The target is TsaC, a protein from Bacillaceae; the sequence shown may be a single domain of it. Its site joins an N-terminal loop to a helical surface that mixes nonpolar and charged side chains.

Target sequence: MKYRHYAPNAPFYLVDGTREQIQQLVNERRNEGLKVGVMTTKENQEFYDADFVIACGERARLESVAEALYGTLRAFNQEDLDIIFGEVYPEQGVGQAIMNRLSKASGLQIIEK

Starting minibinder, 81 residues: MSEEERVIRALARIGRERIRRGEEKRLYRLFKRLERAGIPVSELLGYYLDLMVYSDQEGDRELYEQVKRDMVRFLRDHERR

The predicted pose of the binder on its target:
Amino acid sequence: MKYRHYAPNAPFYLVDGTREQIQQLVNERRNEGLKVGVMTTKENQEFYDADFVIACGERARLESVAEALYGTLRAFNQEDLDIIFGEVYPEQGVGQAIMNRLSKASGLQIIEK
Amino acid sequence: MSEEERVIRALARIGRERIRRGEEKRLYRLFKRLERAGIPVSELLGYYLDLMVYSDQEGDRELYEQVKRDMVRFLRDHERR
């Protein structure tokens, strides 16, 4: 159970798709009456319209994403959320460590668009 | 107990020992030695992240803060490349 320690309390899904596709998923869930969170980066934070949007560093600087990763995942537990969607990252270098931990946090729940 | 758990507990023990001794040295020097020995950055970062989780869950604030500072320094040195 050690690697589920990254997991937020609410169901967390990684979305391998565009920010527009993520927003569509957000809209669909909110239309169903759910409170929806989004884990994104500073570059995309203002694009999303959801119940809770948090930037996990800057996509241009994956080192900053790694720095914020654990704290950001835990921040979702302070919000009343039913579901969370997260962006994916390149699986090279620093991104490999980020994606390994996000995959564990999602319980391998990855939506491919 | 998994091998990953054994590694994290061993690293945490080392980190705690250095703190207890009052040494100015941190886990950072160990991780830089591992990097020079050929351990990939992605693996070392994974150890840092797992140590943050472990120390937080153990309520070990001193180790948590040390690991976080060391990780930030490690990442900053890496990105200067």

The binder meets this site mainly through its third and fourth helices. Each design makes two swaps in the template, the best binder so far. All structures and binding effects here, however plausible, are computed rather than measured.

## Positions 78 and 79

Is complex formation favoured by asparagine in place of His78 and tyrosine in place of Glu79? It is predicted to be strongly disfavoured, with no reliable pose. In helix 4, His78 only grazes the target, while Glu79 forms a salt bridge with target Arg61. Losing that charge pair may be the greater cost.

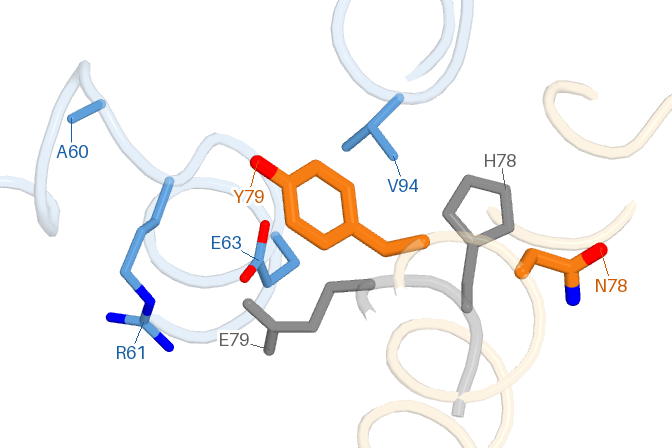
Binder Asn78 and Tyr79 near target Arg61, Glu63 and Val94, with old side chains gray, new ones orange and target residues blue. Here and below, any dashes link polar atoms that lie close in one sampled model; some don't hold up in repeat predictions, and the text doesn't count them.

## Positions 57 and 71

Does a design with serine in place of Gln57 and tyrosine in place of Met71 at least match the template? No, its predicted binding falls far short, and its placement is uncertain. Serine may be too short for Gln57's hydrogen bond from helix 3 to target His5. In helix 4, tyrosine could crowd target Ala66 and Glu67, which Met71 merely brushes.

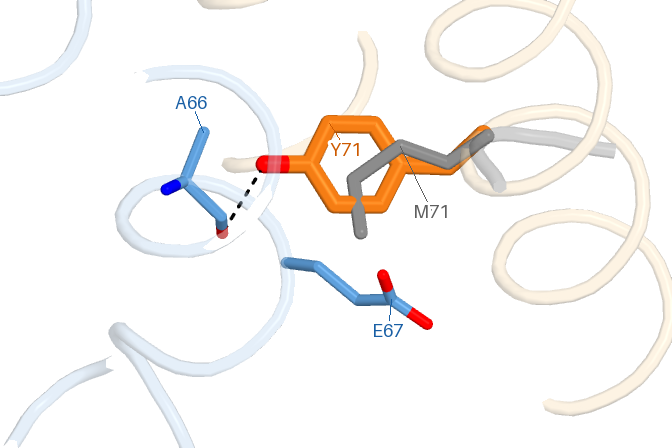
Tyrosine in place of Met71, beside target Ala66 and Glu67.

## Positions 46 and 49

Is affinity gained or lost with alanine in place of Gly46 and isoleucine in place of Leu49? Much is predicted to be lost, and no convincing pose emerges. The template's helix 3 backbone hydrogen-bonds here to target Arg101 and Tyr6, a close approach that an added methyl group or a branch nearer the backbone might obstruct.

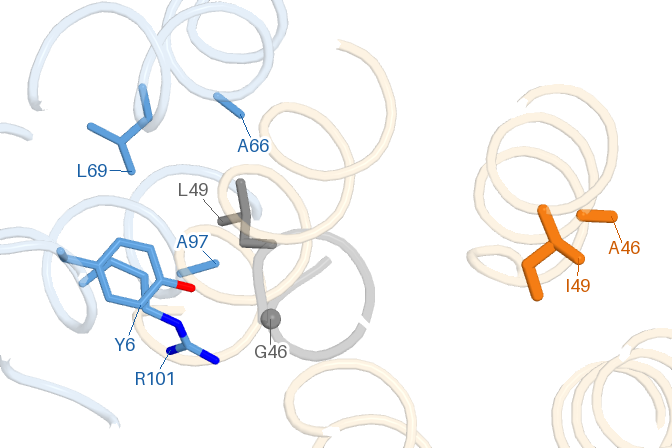
Binder Ala46 and Ile49, laid onto the template's pose, near target Tyr6 and Arg101.

## Positions 42 and 45

Do aspartate in place of Ser42 and serine in place of Leu45 make a gain-of-binding design? No, modelled binding drops sharply, leaving no dependable pose. In helix 3, Ser42 rests against target Gln96, and Leu45 against target Ala66, Val94 and Ala97. A small, polar serine probably covers that nonpolar patch poorly.

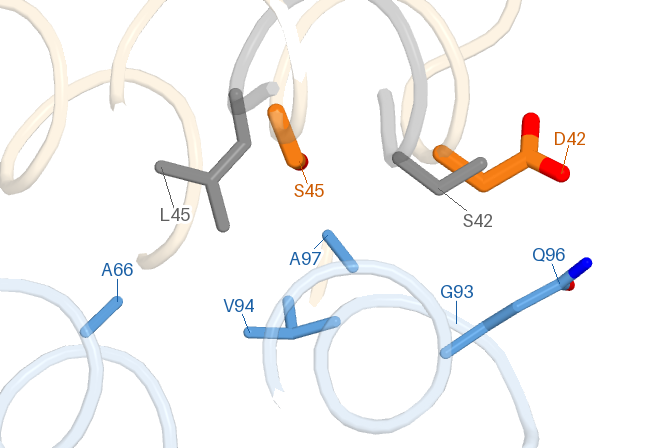
Binder Asp42 and Ser45 near target Ala66, Val94, Gln96 and Ala97.

## Positions 56 and 75

Should leucine in place of Asp56 with valine in place of Leu75 be avoided? Yes, predicted binding falls steeply, and the binder cannot be placed reliably. Leucine cannot reproduce Asp56's hydrogen bond from helix 3 to target Tyr70 or its salt bridge with target Arg74. Valine also shortens helix 4's reach toward target Glu63 and Glu67.

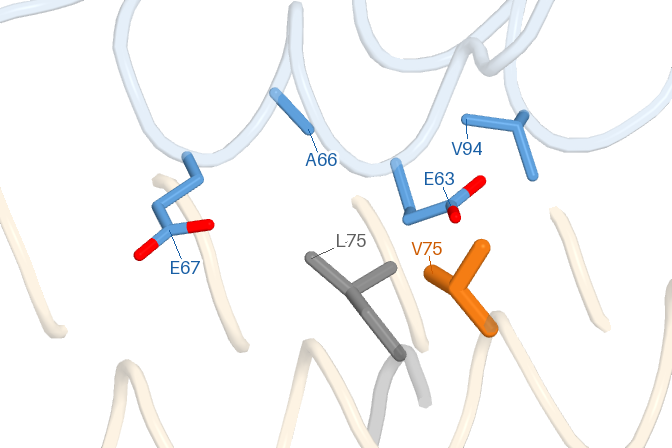
Valine in place of Leu75, near target Glu63 and Glu67.

## Positions 4 and 53

Do alanine in place of Glu4 and arginine in place of Val53 favour the complex? They heavily disfavour it in the prediction, which settles on no pose. Alanine cannot keep Glu4's hydrogen bond from helix 1 to target Tyr3. Arginine brings length and positive charge, perhaps unwelcome, to where helix 3 meets target His5, Tyr6 and Tyr70.

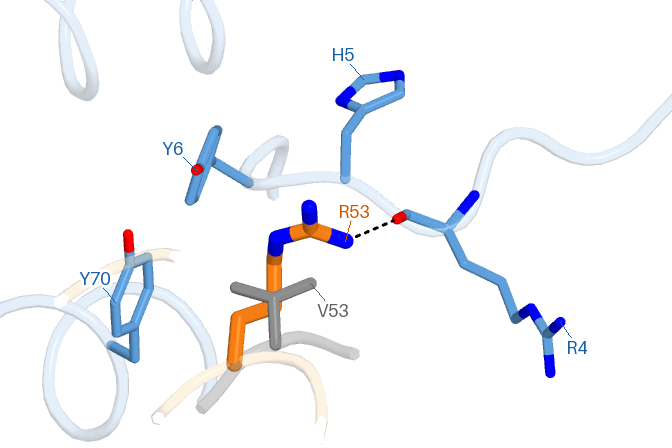
Arginine in place of Val53, near target His5, Tyr6 and Tyr70.

## Positions 5 and 75

With threonine in place of Glu5 and phenylalanine in place of Leu75, is the binder as good as the template? No, it is predicted to be far worse. Position 5, in helix 1, skims the target either way. Phe75 trades target Glu63 and Glu67 for Val94, and the pose shifts, pulling binder Leu45 off target Ala66 and Val94. The ring may be too bulky for the original fit.

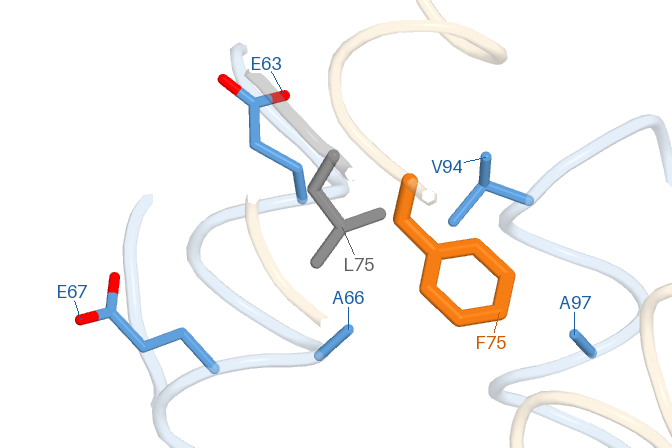
Phenylalanine in place of Leu75, near target Glu63, Glu67 and Val94.

## Positions 49 and 53

Does the binder gain or lose affinity with phenylalanine in place of Leu49 and glutamate in place of Val53? It gains predicted affinity, and this design becomes the template. Phe49 gives up a backbone hydrogen bond to target Tyr6 but keeps contact with target Arg101 and adds the nonpolar Ala66, Leu69 and Ala97. Glu53 stays against target Tyr70, hydrogen-bonds to the Tyr6 backbone and forms a salt bridge with Arg101. Fuller packing, charge pairing or both could explain the gain.

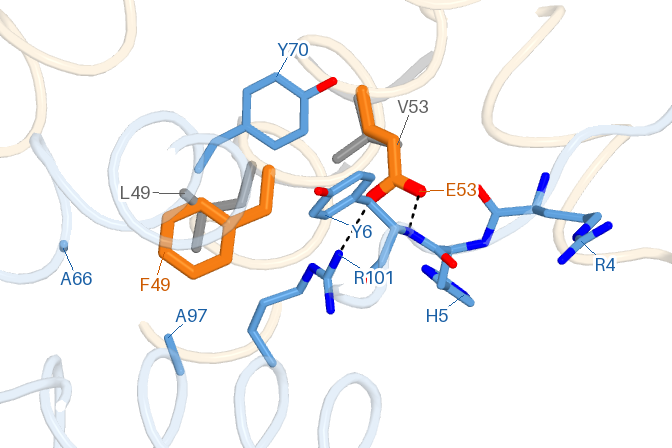
Binder Phe49 and Glu53 near target Tyr6, Ala66, Tyr70, Ala97 and Arg101.

## Positions 41 and 52

Do phenylalanine in place of Val41 and glutamate in place of Met52 count as a gain in binding? Yes, modelled binding improves, and both helix 3 swaps join the template. Phe41 lies against target Val94, which valine hardly reaches, while Glu52 keeps methionine's contact with target Tyr70. Binder Ser42 and Lys68 gain hydrogen bonds to target Gln96 and the Glu67 backbone, respectively. Neither swap can be credited alone.

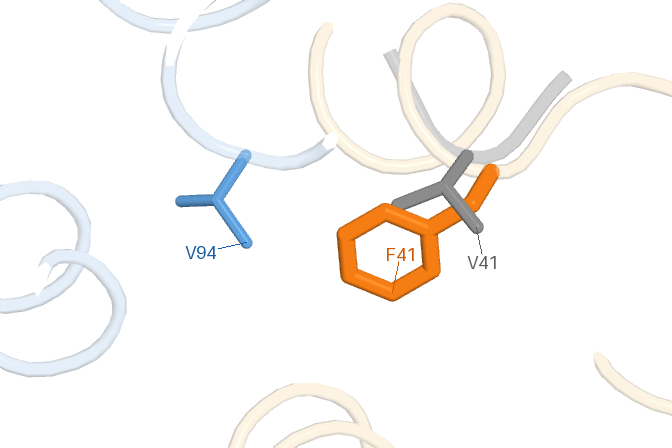
Phenylalanine in place of Val41, beside target Val94.

## Positions 56 and 75 again

Is glutamate in place of Asp56 with valine in place of Leu75 a pairing to avoid? Yes, expected binding drops greatly. Glu56 preserves the contacts with target Tyr70 and Arg74, but Val75 exchanges target Ala66 and Glu67 for Val94. Binder Glu4 also loses its links to target His5 and Lys104, suggesting a wider disturbance.

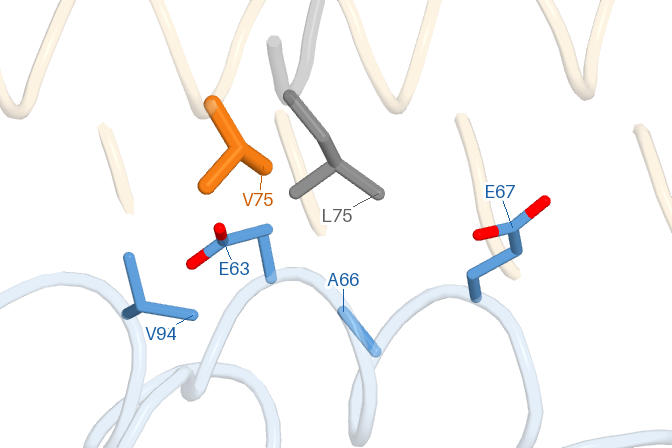
Valine in place of Leu75, near target Glu63, Ala66, Glu67 and Val94.

## Positions 50 and 53

Is the complex favoured by tyrosine in place of Asp50 and isoleucine in place of Glu53? It is computed to be strongly disfavoured, with no trustworthy pose. Both helix 3 carboxylates hydrogen-bond to the target's N-terminal loop, and Glu53 pairs with target Arg101. The swaps probably dismantle this network.

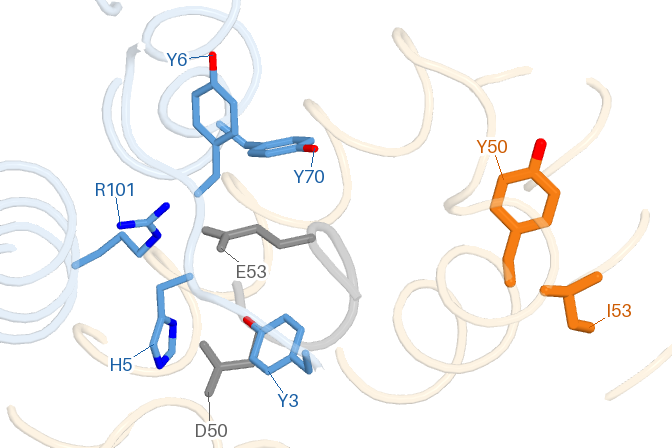
Binder Tyr50 and Ile53, laid onto the template's pose, near target Tyr3, His5 and Arg101.

## Positions 54 and 78

Does a design with leucine in place of Tyr54 and asparagine in place of His78 clear the template's bar? No, predicted binding falls far below it, and no clear pose is found. Tyr54, in helix 3, leans on target Tyr3, an aromatic contact leucine may not replace. His78's faint contacts explain little, though its swap could also matter.

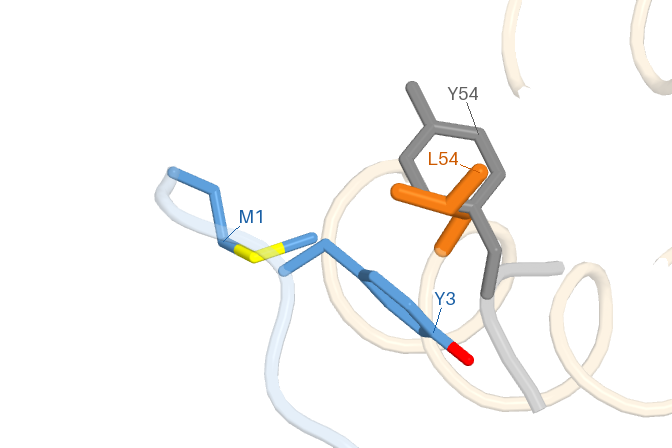
Leucine in place of Tyr54, laid onto the template's pose, near target Met1 and Tyr3.

## Positions 41 and 57

Does affinity rise or fall with asparagine in place of Phe41 and arginine in place of Gln57? It is predicted to fall a long way. Phe41 covers target Val94, while Gln57 touches target Tyr3 and hydrogen-bonds to the Arg4 backbone. Neither replacement holds a lasting contact, which likely loosens both ends of helix 3.

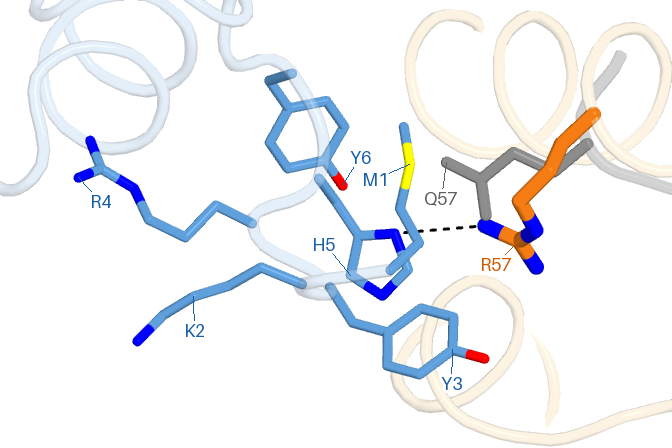
Arginine in place of Gln57, near target Tyr3, Arg4 and His5.

## Positions 52 and 79

Is a design with tyrosine in place of Glu52 and glutamine in place of Glu79 a gain-of-binding variant? No, it loses much of its modelled binding. Tyr52 still meets target Tyr70. Gln79 removes a like-charge pairing with target Glu63, but also the salt bridge with target Arg61, which may matter more.

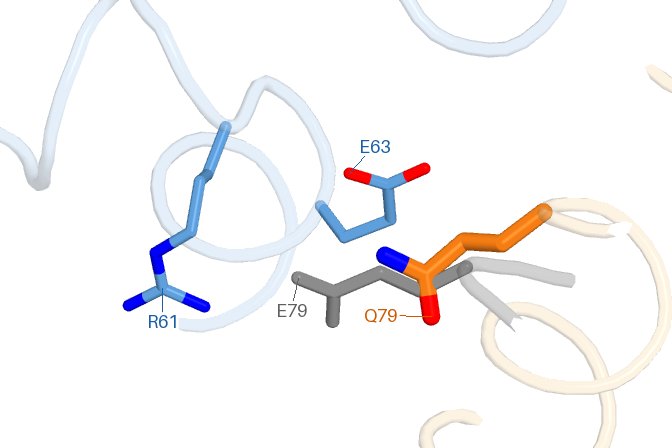
Glutamine in place of Glu79, beside target Arg61 and Glu63.

## Positions 19 and 56

Should one avoid leucine in place of Ile19 with glutamate in place of Asp56? Yes, predicted binding is far weaker. Position 19, in helix 1, has no stable target contact either way, and Glu56 retains aspartate's partners, so local contacts do not explain the drop. Elsewhere, binder Ser42 loses its hydrogen bond to target Gln96, and binder Leu45 leaves target Val94.

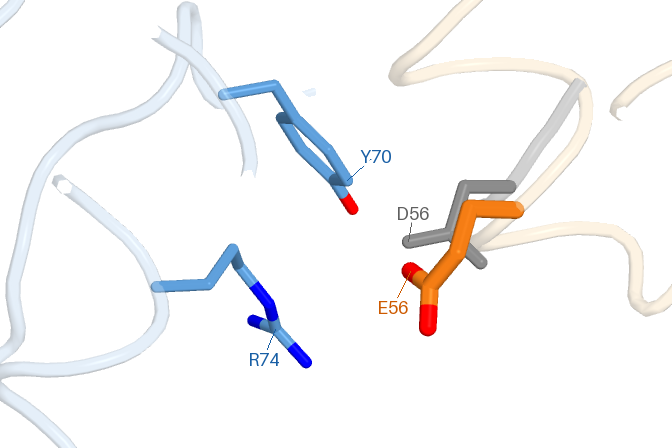
Glutamate in place of Asp56, beside target Tyr70 and Arg74.

## Positions 56 and 79

Do glutamine in place of Asp56 and asparagine in place of Glu79 favour complex formation? No, they are predicted to disfavour it greatly. The neutral amides still touch target Tyr70 and Glu63, respectively, but the salt bridges with target Arg74 and Arg61 vanish, a plausible cause.

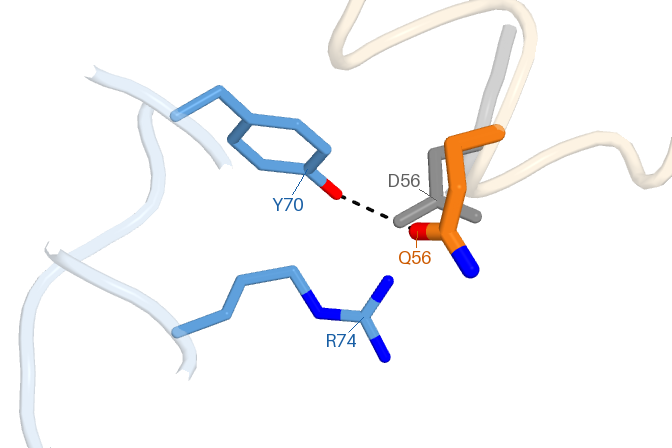
Glutamine in place of Asp56, beside target Tyr70 and Arg74.

## Positions 56 and 79 again

Can a design with glutamate in place of Asp56 and tyrosine in place of Glu79 match the template? No, its computed binding falls far short. Glu56 keeps the hydrogen bond to target Tyr70 but here misses Arg74. Tyr79 reaches target Val94, apparently too little to offset losing the salt bridge with target Arg61 as well.

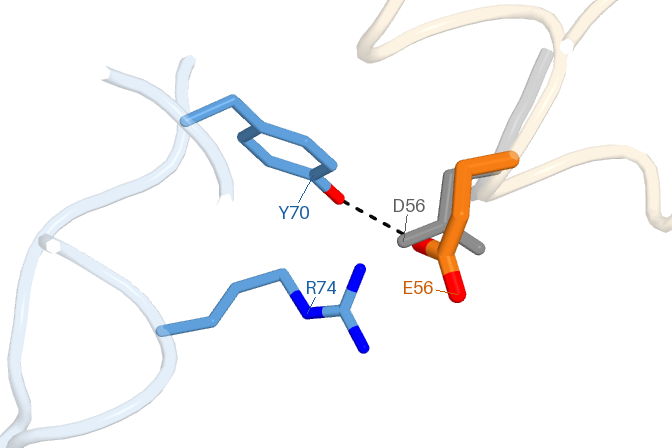
Glutamate in place of Asp56, with target Tyr70 and Arg74.

## Positions 50 and 57

Is affinity gained or lost with methionine in place of Asp50 and valine in place of Gln57? A large loss is predicted, and the pose is unresolved. Asp50 hydrogen-bonds to target Tyr3 and His5, and Gln57 to the backbone of target Arg4. Nonpolar side chains probably leave that loop without its polar partners.

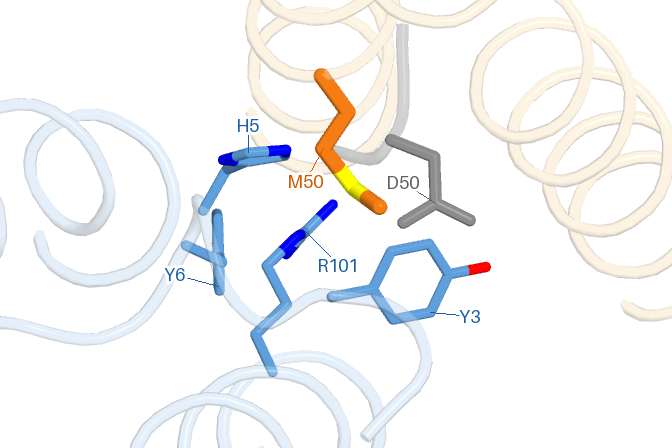
Methionine in place of Asp50, near target Tyr3, His5, Tyr6 and Arg101.

## What the target wants

The best design carries Phe41, Phe49, Glu52 and Glu53. It is predicted to bind far better than the starting binder, with a confidently modelled interface.

Final sequence: MSEEERVIRALARIGRERIRRGEEKRLYRLFKRLERAGIPFSELLGYYFDLEEYSDQEGDRELYEQVKRDMVRFLRDHERR

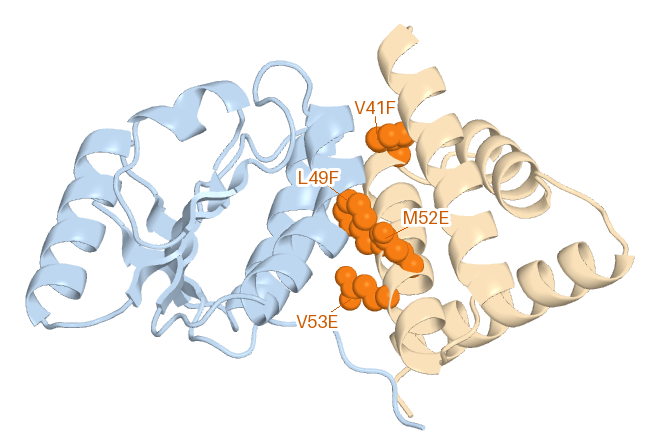
The whole final complex, with the target pale blue, the binder pale orange and side chains that differ from the start as orange spheres.

The predictions favour a helix 3 that begins nonpolar and ends polar. Binder Phe41, Leu45 and Phe49 cover the target's Ala66, Leu69, Val94 and Ala97. Binder Asp50, Glu53 and Gln57 hydrogen-bond to the target's N-terminal loop, with Tyr54 adding an aromatic contact. Acidic side chains at binder positions 53, 56 and 79 pair with target Arg101, Arg74 and Arg61, respectively. Short aspartate appears best at 56, as does leucine at 75 in helix 4.

The predictions discourage removing those charges, making the nonpolar positions polar, making the loop's hydrogen-bonding partners nonpolar, and putting valine or phenylalanine at 75. Because the swaps come in pairs, each single-position preference remains an inference.